# Shaping an antibody against a bacterial nucleotidyltransferase domain

How does an antibody hold a surface that is greasy in some places and charged in others? This site mixes exposed hydrophobic side chains with acidic ones and a loop whose backbone offers hydrogen bonds. Covering it displaces water, so any polar group that gets buried needs a new partner.

The target is a bacterial nucleotidyltransferase domain-containing protein, possibly just one domain of it: MIGLSQKELEILKEVFKKFDNIKEVILFGSRALGKHRPSSDIDLAIKGNVDINTLSKLKFTLEEDTNLPYFFDVVIYDNLDNLELKKHIDEFGKRIL

The starting binder is an antibody Fv, made of heavy-chain (HC) and light-chain (LC) variable domains: VH: QVQLLESGAVLARPGTSVKISCKASGFTSKYPIMHWVKQRPGQGLEWIGGNKVNNGATMYDPKFQGRVTITADTSTSTVFMELSSLRSEDTAVYYCAREENGAFAYWGQGTLVTVSS VL: DIQMTQSPSSLSASVGDRVTITCKASQDIYNILSWYQQKPEKAPKSLIYYASKLKDGVPSRFSGSGSGTDYTLTISSLQPEDFATYYCLQLTSSPLTFGGGTKVEIK

Here is the predicted structure of the unmutated complex.
């Protein structure tokens, strides 16, 4: 449905568990709409007591410390100024944490 | 001692292909991410694409879409970039770079590709 | 695609001057920005990662700052070996994009 195997989702969730200040992770973008290609990036919005340091550490943990065959785009939901993007996340985002 | 060593300079004709290599040594990272960067004479730096070496995941700048293929041989710690349908504007130095901590921390020495008429 | 606008394109300075180079992104890049130095006929060399963190072995006269869309590289007291071209790079999303470069020349 979002193009991730059960094993891949488990790897993602194990990474998220290392960050006690992340309360929610919401997958959005083409994968949330079902319009993705197998090589599409994974777009993640994070919520909680999170800042830019949390974002960068999460992104590069996912990319450099796992063998997941994806690149990740991570945003902090509460820092978004783009109302169209916030609306997309609210309407079509899929909570994975 | 960490090092990225690129293959030698290439003289090519328009419409042909070139394949250049970048051999990594001295690195201990388990999941290397490698990139290729173009620089035309007297011009700035331009990202071409990159790959996750161990699983083959790739990303490309759309400007090179369909003409570039990035591959790897994990047994030799070598990545390759093949550029096809060569044009005069492909005359450039091509760098490989290794990503660490969200930066291109290590760079090869560059490979000059000259496309002559 | 994220556009990176680097300014100035060139500048002239004297040894000892404070030099400031800016990069402006077309959207928030969450401090996932790095700075590079390139001398003629040489590969680029990494200076700064995560907008403000100094790579090991880089002199402390180099610093990075900024957030959101606006980022700055500062050389607090320019030295003879600092005459080079400087580039920023955003690594927030594909395609990865460099700024246009800033050539720092001796006055």
């Amino acid at each position: 449905m979002i193009g991730l195997s059960q094993k891949e989702l488990e790897i993602l969730k194990e990474v998220f568990k290392k960050f006690d200040n992340i309360k929610e992770v919401i997958l959005f973008g083409s994968r949330a709409l079902g319009k993705h290609r197998p090589s599409s990036d994974i777009d993640l919005a994070i919520k909680g007591n999170v800042d830019i340091n949390t974002l960068s550490k999460l992104k590069f943990t996912l990319e450099e410390d796992t063998n997941l065959p994806y690149f990740f785009d991570v945003v902090i939901y509460d820092n978004l100024d783009n109302l169209e993007l916030k609306k997309h996340i609210d309407e079509f985002g899929k909570r994975i944490l | 001692q960490v090092q990225l060593l690129e293959s030698g300079a290439v003289l090519a004709r328009p419409g042909t292909s070139v394949k250049i290599s970048c051999k990594a040594s001295g690195f201990t990272s388990k999941y290397p991410i490698m990139h290729w960067v173009k620089q035309r004479p007297g011009q700035g730096l331009e990202w071409i694409g990159g790959n996750k070496v161990n699983n083959g995941a790739t990303m490309y700048d759309p400007k090179f879409q369909g003409r570039v293929t990035i591959t790897a041989d994990t047994s030799t710690s070598t990545v390759f970039m093949e550029l096809s349908s060569l044009r005069s504007e492909d005359t450039a130095v091509y760098y490989c770079a290794r990503e660490e901590n969200g930066a291109f921390a290590y760079w090869g020495q560059g490979t000059l590709v000259t496309v002559s008429s | 695609d994220i556009q990176m606008t680097q300014s100035p394109s060139s500048l002239s300075a004297s040894v000892g001057d404070r030099v400031t180079i800016t990069c402006k992104a077309s959207q928030d890049i969450y401090n996932i920005l790095s700075w590079y130095q390139q001398k003629p006929e040489k590969a680029p060399k990494s200076l700064i990662y995560y907008a403000s963190k100094l790579k090991d072995g880089v002199p402390s006269r180099f610093s990075g700052s900024g957030s959101g869309t606006d980022y700055t590289l500062t050389i607090s007291s320019l030295q003879p070996e600092d005459f080079a071209t400087y580039y920023c790079l955003q690594l927030t999303s594909s395609p990865l994009t460099f700024g246009g470069g800033t050539k720092v020349e001796i006055k």

All structures and binding effects here come from computation, and none from measurement. Numbering runs sequentially along each chain. Binder residues are marked HC or LC, and unmarked residues belong to the target. Each round makes one swap in the incumbent, the best design so far, and is judged against it.

## HC K52Y

What happens when tyrosine replaces HC Lys52 in CDR-H2? The design ranks far worse. The lysine hydrogen-bonds to the backbone of Glu63, Leu68 and Tyr70 and lies against Glu63 and Phe71. With tyrosine, no reliable pose emerges. Lysine's ammonium group can serve several backbone carbonyls at once, which a phenol probably cannot imitate.

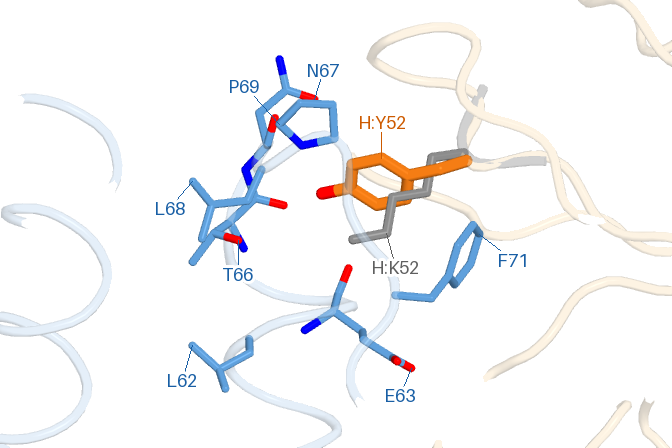
HC K52Y laid onto the earlier pose near Glu63, Leu68 and Phe71, with the old side chain gray, the new one orange and target residues blue. Throughout, dashed lines are the polar contacts of just the one model drawn; the text counts only contacts that most of the models share.

## HC N55M

Can methionine stand in for HC Asn55 in the same loop? Computed binding goes down sharply. The asparagine hydrogen-bonds to Asn67 and to the backbone of Asn67 and Leu68, while resting on Pro69. The variant cannot be placed with confidence, plausibly because a thioether cannot supply the amide's bonds.

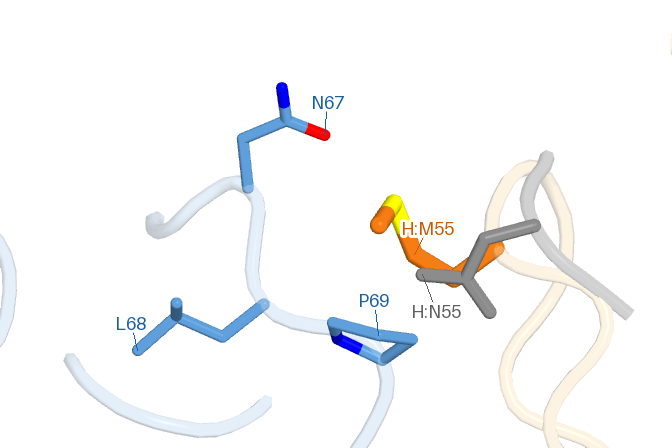
HC N55M beside Asn67, Leu68 and Pro69.

## HC Y31F

Does HC Tyr31 in CDR-H1 need its hydroxyl? With phenylalanine, the ranking is essentially unchanged. Either ring covers Glu64, Asp65, Thr66 and Asn67, so the hydroxyl appears dispensable. The incumbent keeps its tyrosine.

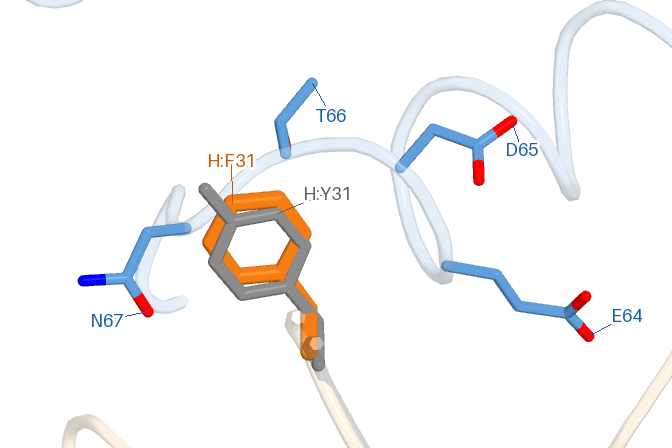
HC Y31F with the stretch from Glu64 to Asn67.

## HC Y31G

And if glycine removes that side chain altogether? The design ranks lower. Coverage of the Glu64 to Asn67 stretch shrinks to a graze of Glu64, and new contacts from HC Ile33 and HC Glu99 do not compensate. Taken with the phenylalanine result, this suggests that the ring does the useful work.

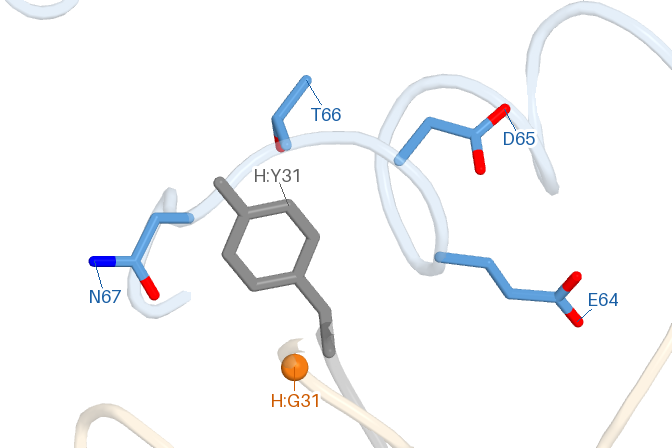
HC Y31G next to Glu64, Asp65, Thr66 and Asn67.

## HC G102W

How does tryptophan fare in place of HC Gly102 in CDR-H3? Computed binding goes down. Glycine only brushes Phe60 and Glu64, whereas the indole presses against Lys59 and Phe60. However, LC Ile32 loses those same partners, and HC Asn101 loses its backbone hydrogen bond with Glu64. Although LC Tyr50 gains bonds to Asn53 and Ser56, the bulky ring seems to cost its neighbors more than it adds.

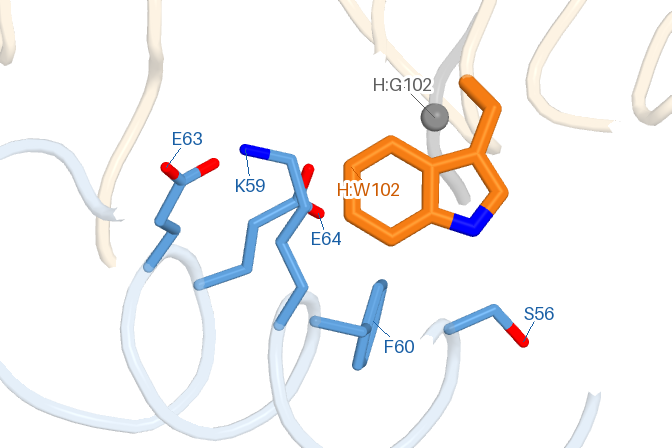
HC G102W among Lys59, Phe60 and Glu64.

## HC K52W

What does tryptophan do at HC Lys52? It ranks far worse than the incumbent. As with tyrosine, the prediction settles on no dependable complex. A rigid, neutral ring is probably a poor substitute for a flexible cation reaching toward the target's backbone.

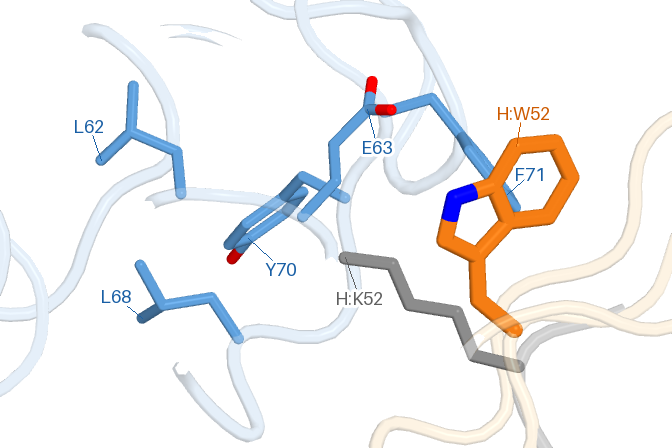
HC K52W laid onto the earlier pose near Glu63, Leu68, Tyr70 and Phe71.

## HC E99Q

What follows from turning HC Glu99 in CDR-H3 into glutamine? Computed binding goes up, and the variant becomes the incumbent. The glutamate sits close to Glu63 and Glu64, negative charge against negative charge. Glutamine has nearly the same shape, carries no charge and hydrogen-bonds to Glu64, so a repulsion has likely become an attraction. Nearby, HC Lys52 trades its backbone bond with Tyr70 for one with Thr66.

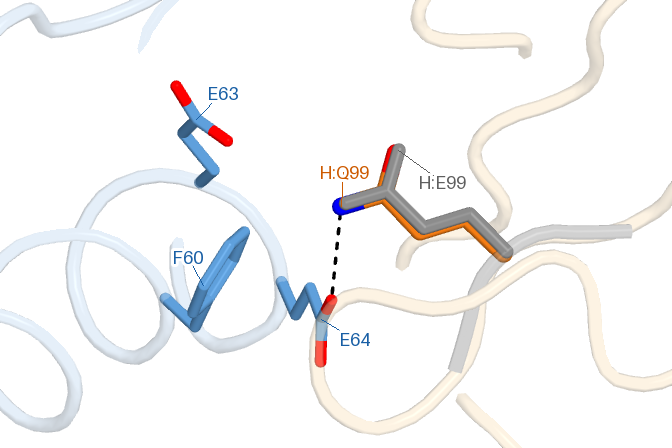
HC E99Q facing Phe60, Glu63 and Glu64.

## HC G102N

How does asparagine do at HC Gly102? This swap ranks higher and is carried forward. In the incumbent, glycine already makes a backbone hydrogen bond with Glu64, and asparagine simply keeps it. HC Lys52 returns from Thr66 to Tyr70 and LC Tyr30 regains Val75, while HC Asn55 loses its bond to the Asn67 backbone and LC Ile32 leaves Phe60. These mixed shifts do not clearly explain the gain, though replacing glycine may steady the loop.

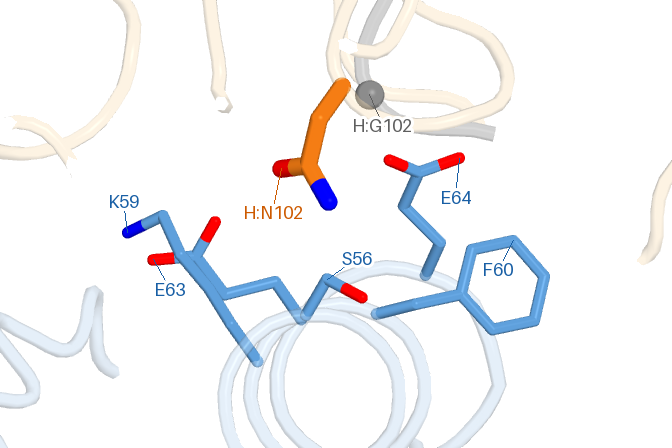
HC G102N near Lys59, Phe60 and Glu64.

## LC N31W

What comes of putting tryptophan at LC Asn31 in CDR-L1? The ranking drops steeply. Both side chains lie against Ile52, so the much larger one finds no new partner, and the only addition is LC Ile32 touching Lys59. The contacts leave the size of the loss unexplained.

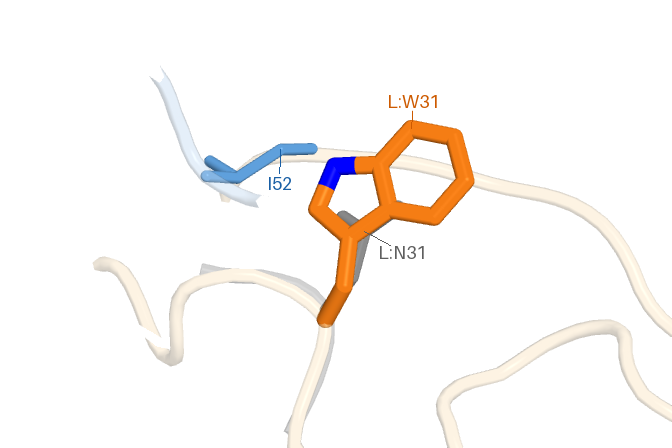
LC N31W beside Ile52.

## HC Y31G with HC Gln99 and HC Asn102

How does glycine at HC Tyr31 fare on this newer background? Here computed binding goes down a long way. The position loses all stable contact with the target, even as HC Asn55 recovers its bond to the Asn67 backbone. The CDR-H3 swaps evidently do not make up for the missing ring.

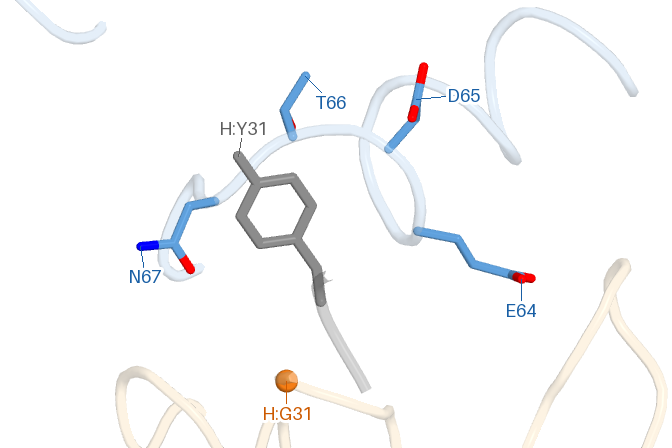
HC Y31G with Glu64, Asp65, Thr66 and Asn67.

## LC Y30W

What if LC Tyr30 in CDR-L1 grows into tryptophan? The design ranks better and takes over as incumbent. Tyrosine rests on Ile52, Leu55, Val75 and Ile76 and hydrogen-bonds to the Ile76 backbone. Tryptophan gives up that bond but keeps the packing and extends it to Asn79 and Leu80. HC Asn102 and LC Ile32 also pick up Lys59. On so hydrophobic a patch, wider coverage appears to be worth more than the lost bond.

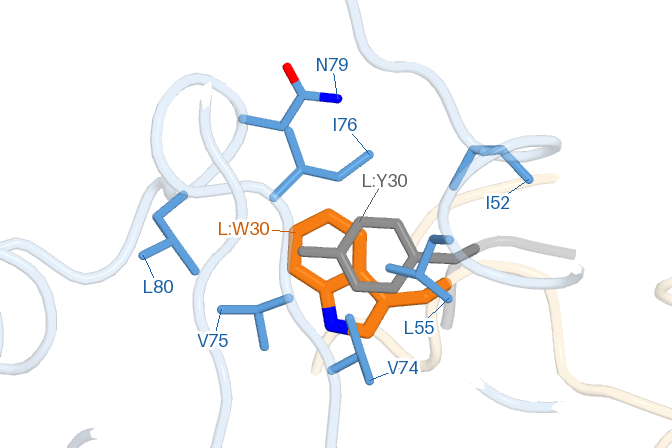
LC Y30W with Ile52, Leu55, Val75, Ile76, Asn79 and Leu80.

## LC N31Y

Does tyrosine suit LC Asn31, next door? It ranks far lower. Ile52 remains the sole partner, so again the contacts offer no explanation. Since both aromatics fare badly, ring bulk may strain the loop, or the asparagine may help shape it.

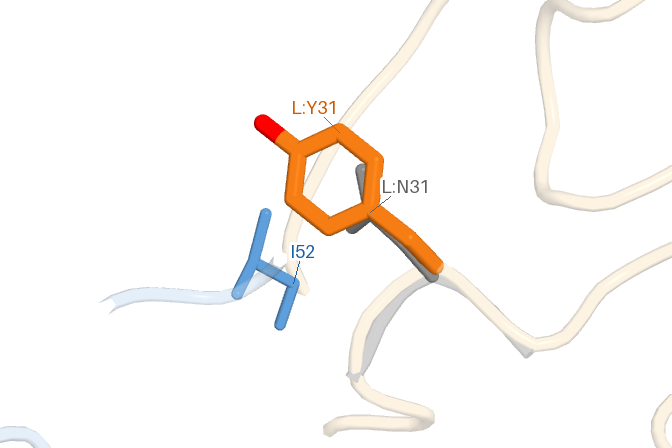
LC N31Y next to Ile52.

## HC M59F

What does phenylalanine bring in place of HC Met59 in CDR-H2? Computed binding holds about level, so the methionine stays. Methionine touches Phe71, and the ring spreads over Pro69 and Tyr70 as well. Meanwhile HC Lys52 loses Phe71, and HC Asn55 shifts its backbone bond from Leu68 to Asn67. Gains and losses may simply cancel.

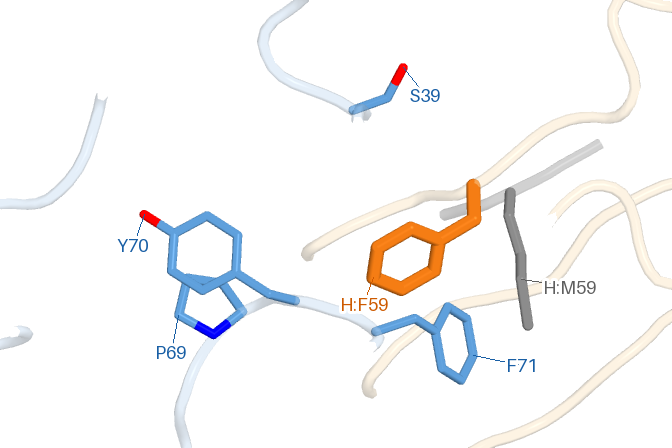
HC M59F alongside Pro69, Tyr70 and Phe71.

## LC S93T

Does threonine at LC Ser93 in CDR-L3 make a difference? The two designs rank about alike, and the incumbent stands. Serine leans on Asp73, while threonine hydrogen-bonds to it. Such a bond may do little more than replace one that the carboxylate would make with water.

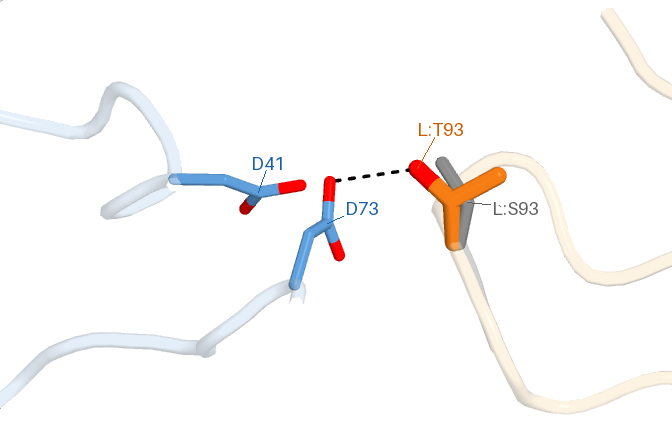
LC S93T near Asp41 and Asp73.

## HC K52Q

Can glutamine take the place of HC Lys52? Computed binding goes down heavily. The antibody adopts a different pose, in which glutamine bonds to the Val74 backbone instead of that of Glu63, Leu68 and Tyr70. Glutamine is slim and polar, so bulk alone cannot account for the losses at this position. Tyrosine, tryptophan and glutamine all lack lysine's charged tip, which is the likelier cause.

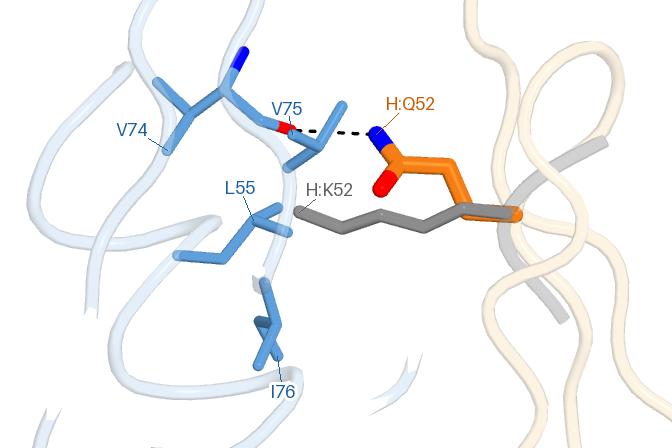
HC K52Q, with the old binder laid onto the new pose near Leu55, Val74, Val75 and Ile76.

## HC N102L

How does leucine compare with HC Asn102? The ranking barely moves, and asparagine is retained. Leucine keeps the Lys59 contact and the backbone bond with Glu64 and adds Phe60, while LC Ile32 loses Leu55 and Ser56. The amide therefore looks inessential, and moderate size may matter more than polarity.

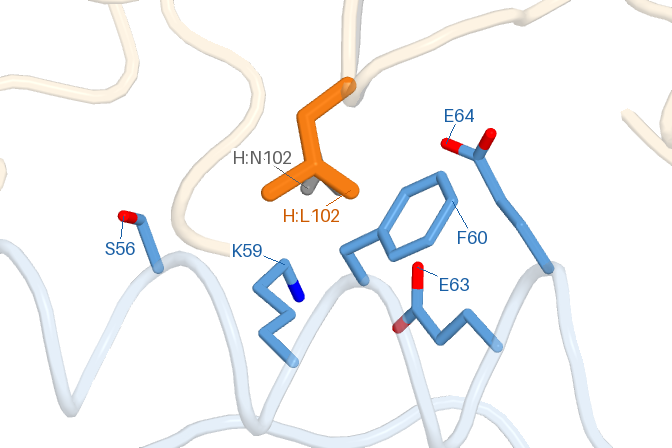
HC N102L among Ser56, Lys59, Phe60 and Glu64.

## LC S94G

What happens when LC Ser94 in CDR-L3 becomes glycine? Computed binding stays much the same, and the swap is not kept. Serine just skims Asp41, and glycine skims Asp41 and Asp73, consistent with a position at the fringe of the interface.

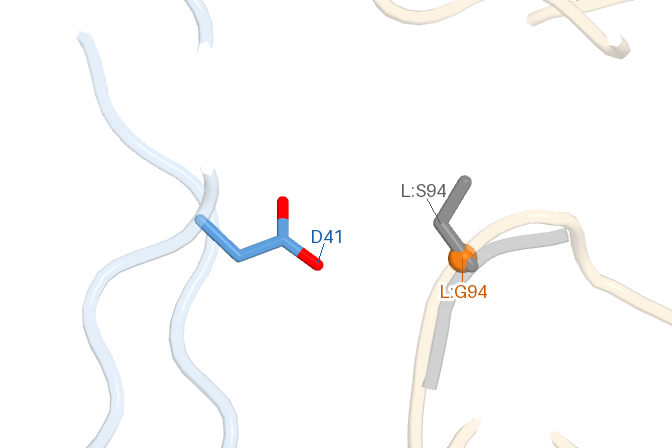
LC S94G near Asp41.

## The resulting design

The best design combines HC E99Q, HC G102N and LC Y30W. It ranks far better than the start, and its interface is predicted with confidence.

Its sequence is: VH: QVQLLESGAVLARPGTSVKISCKASGFTSKYPIMHWVKQRPGQGLEWIGGNKVNNGATMYDPKFQGRVTITADTSTSTVFMELSSLRSEDTAVYYCARQENNAFAYWGQGTLVTVSS VL: DIQMTQSPSSLSASVGDRVTITCKASQDIWNILSWYQQKPEKAPKSLIYYASKLKDGVPSRFSGSGSGTDYTLTISSLQPEDFATYYCLQLTSSPLTFGGGTKVEIK

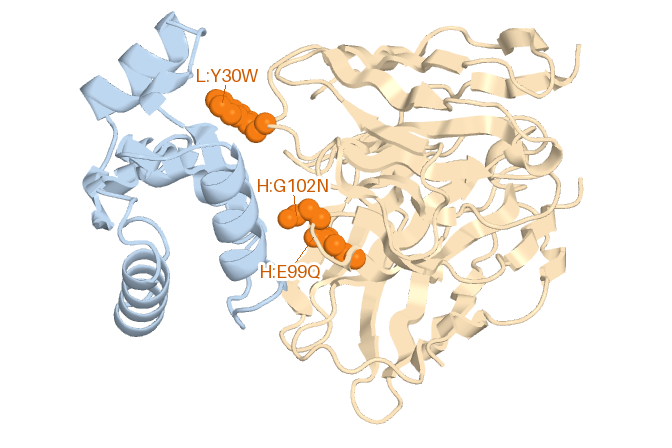
The final complex, with the target pale blue, the binder pale orange and the side chains that differ from the start as orange spheres.

## What does this target want from a binder?

The predictions favor a polar anchor on the Glu63 to Tyr70 stretch, with HC Lys52 and HC Asn55 supplying hydrogen bonds and an aromatic ring at HC position 31 covering Glu64 to Asn67. Facing Glu63 and Glu64, they prefer a neutral amide to an acid at HC position 99, and a medium-sized side chain at HC position 102. On the hydrophobic patch around Leu55, Val75 and Ile76, they reward the broad ring of LC Trp30. HC position 59 and LC positions 93 and 94 appear indifferent to the swaps tried.

They count against replacing HC Lys52 with a neutral residue, removing the amide of HC Asn55 or the ring of HC Tyr31, and putting tryptophan at HC position 102 or an aromatic at LC position 31. Added bulk is predicted to help where it reaches fresh target surface without displacing its neighbors.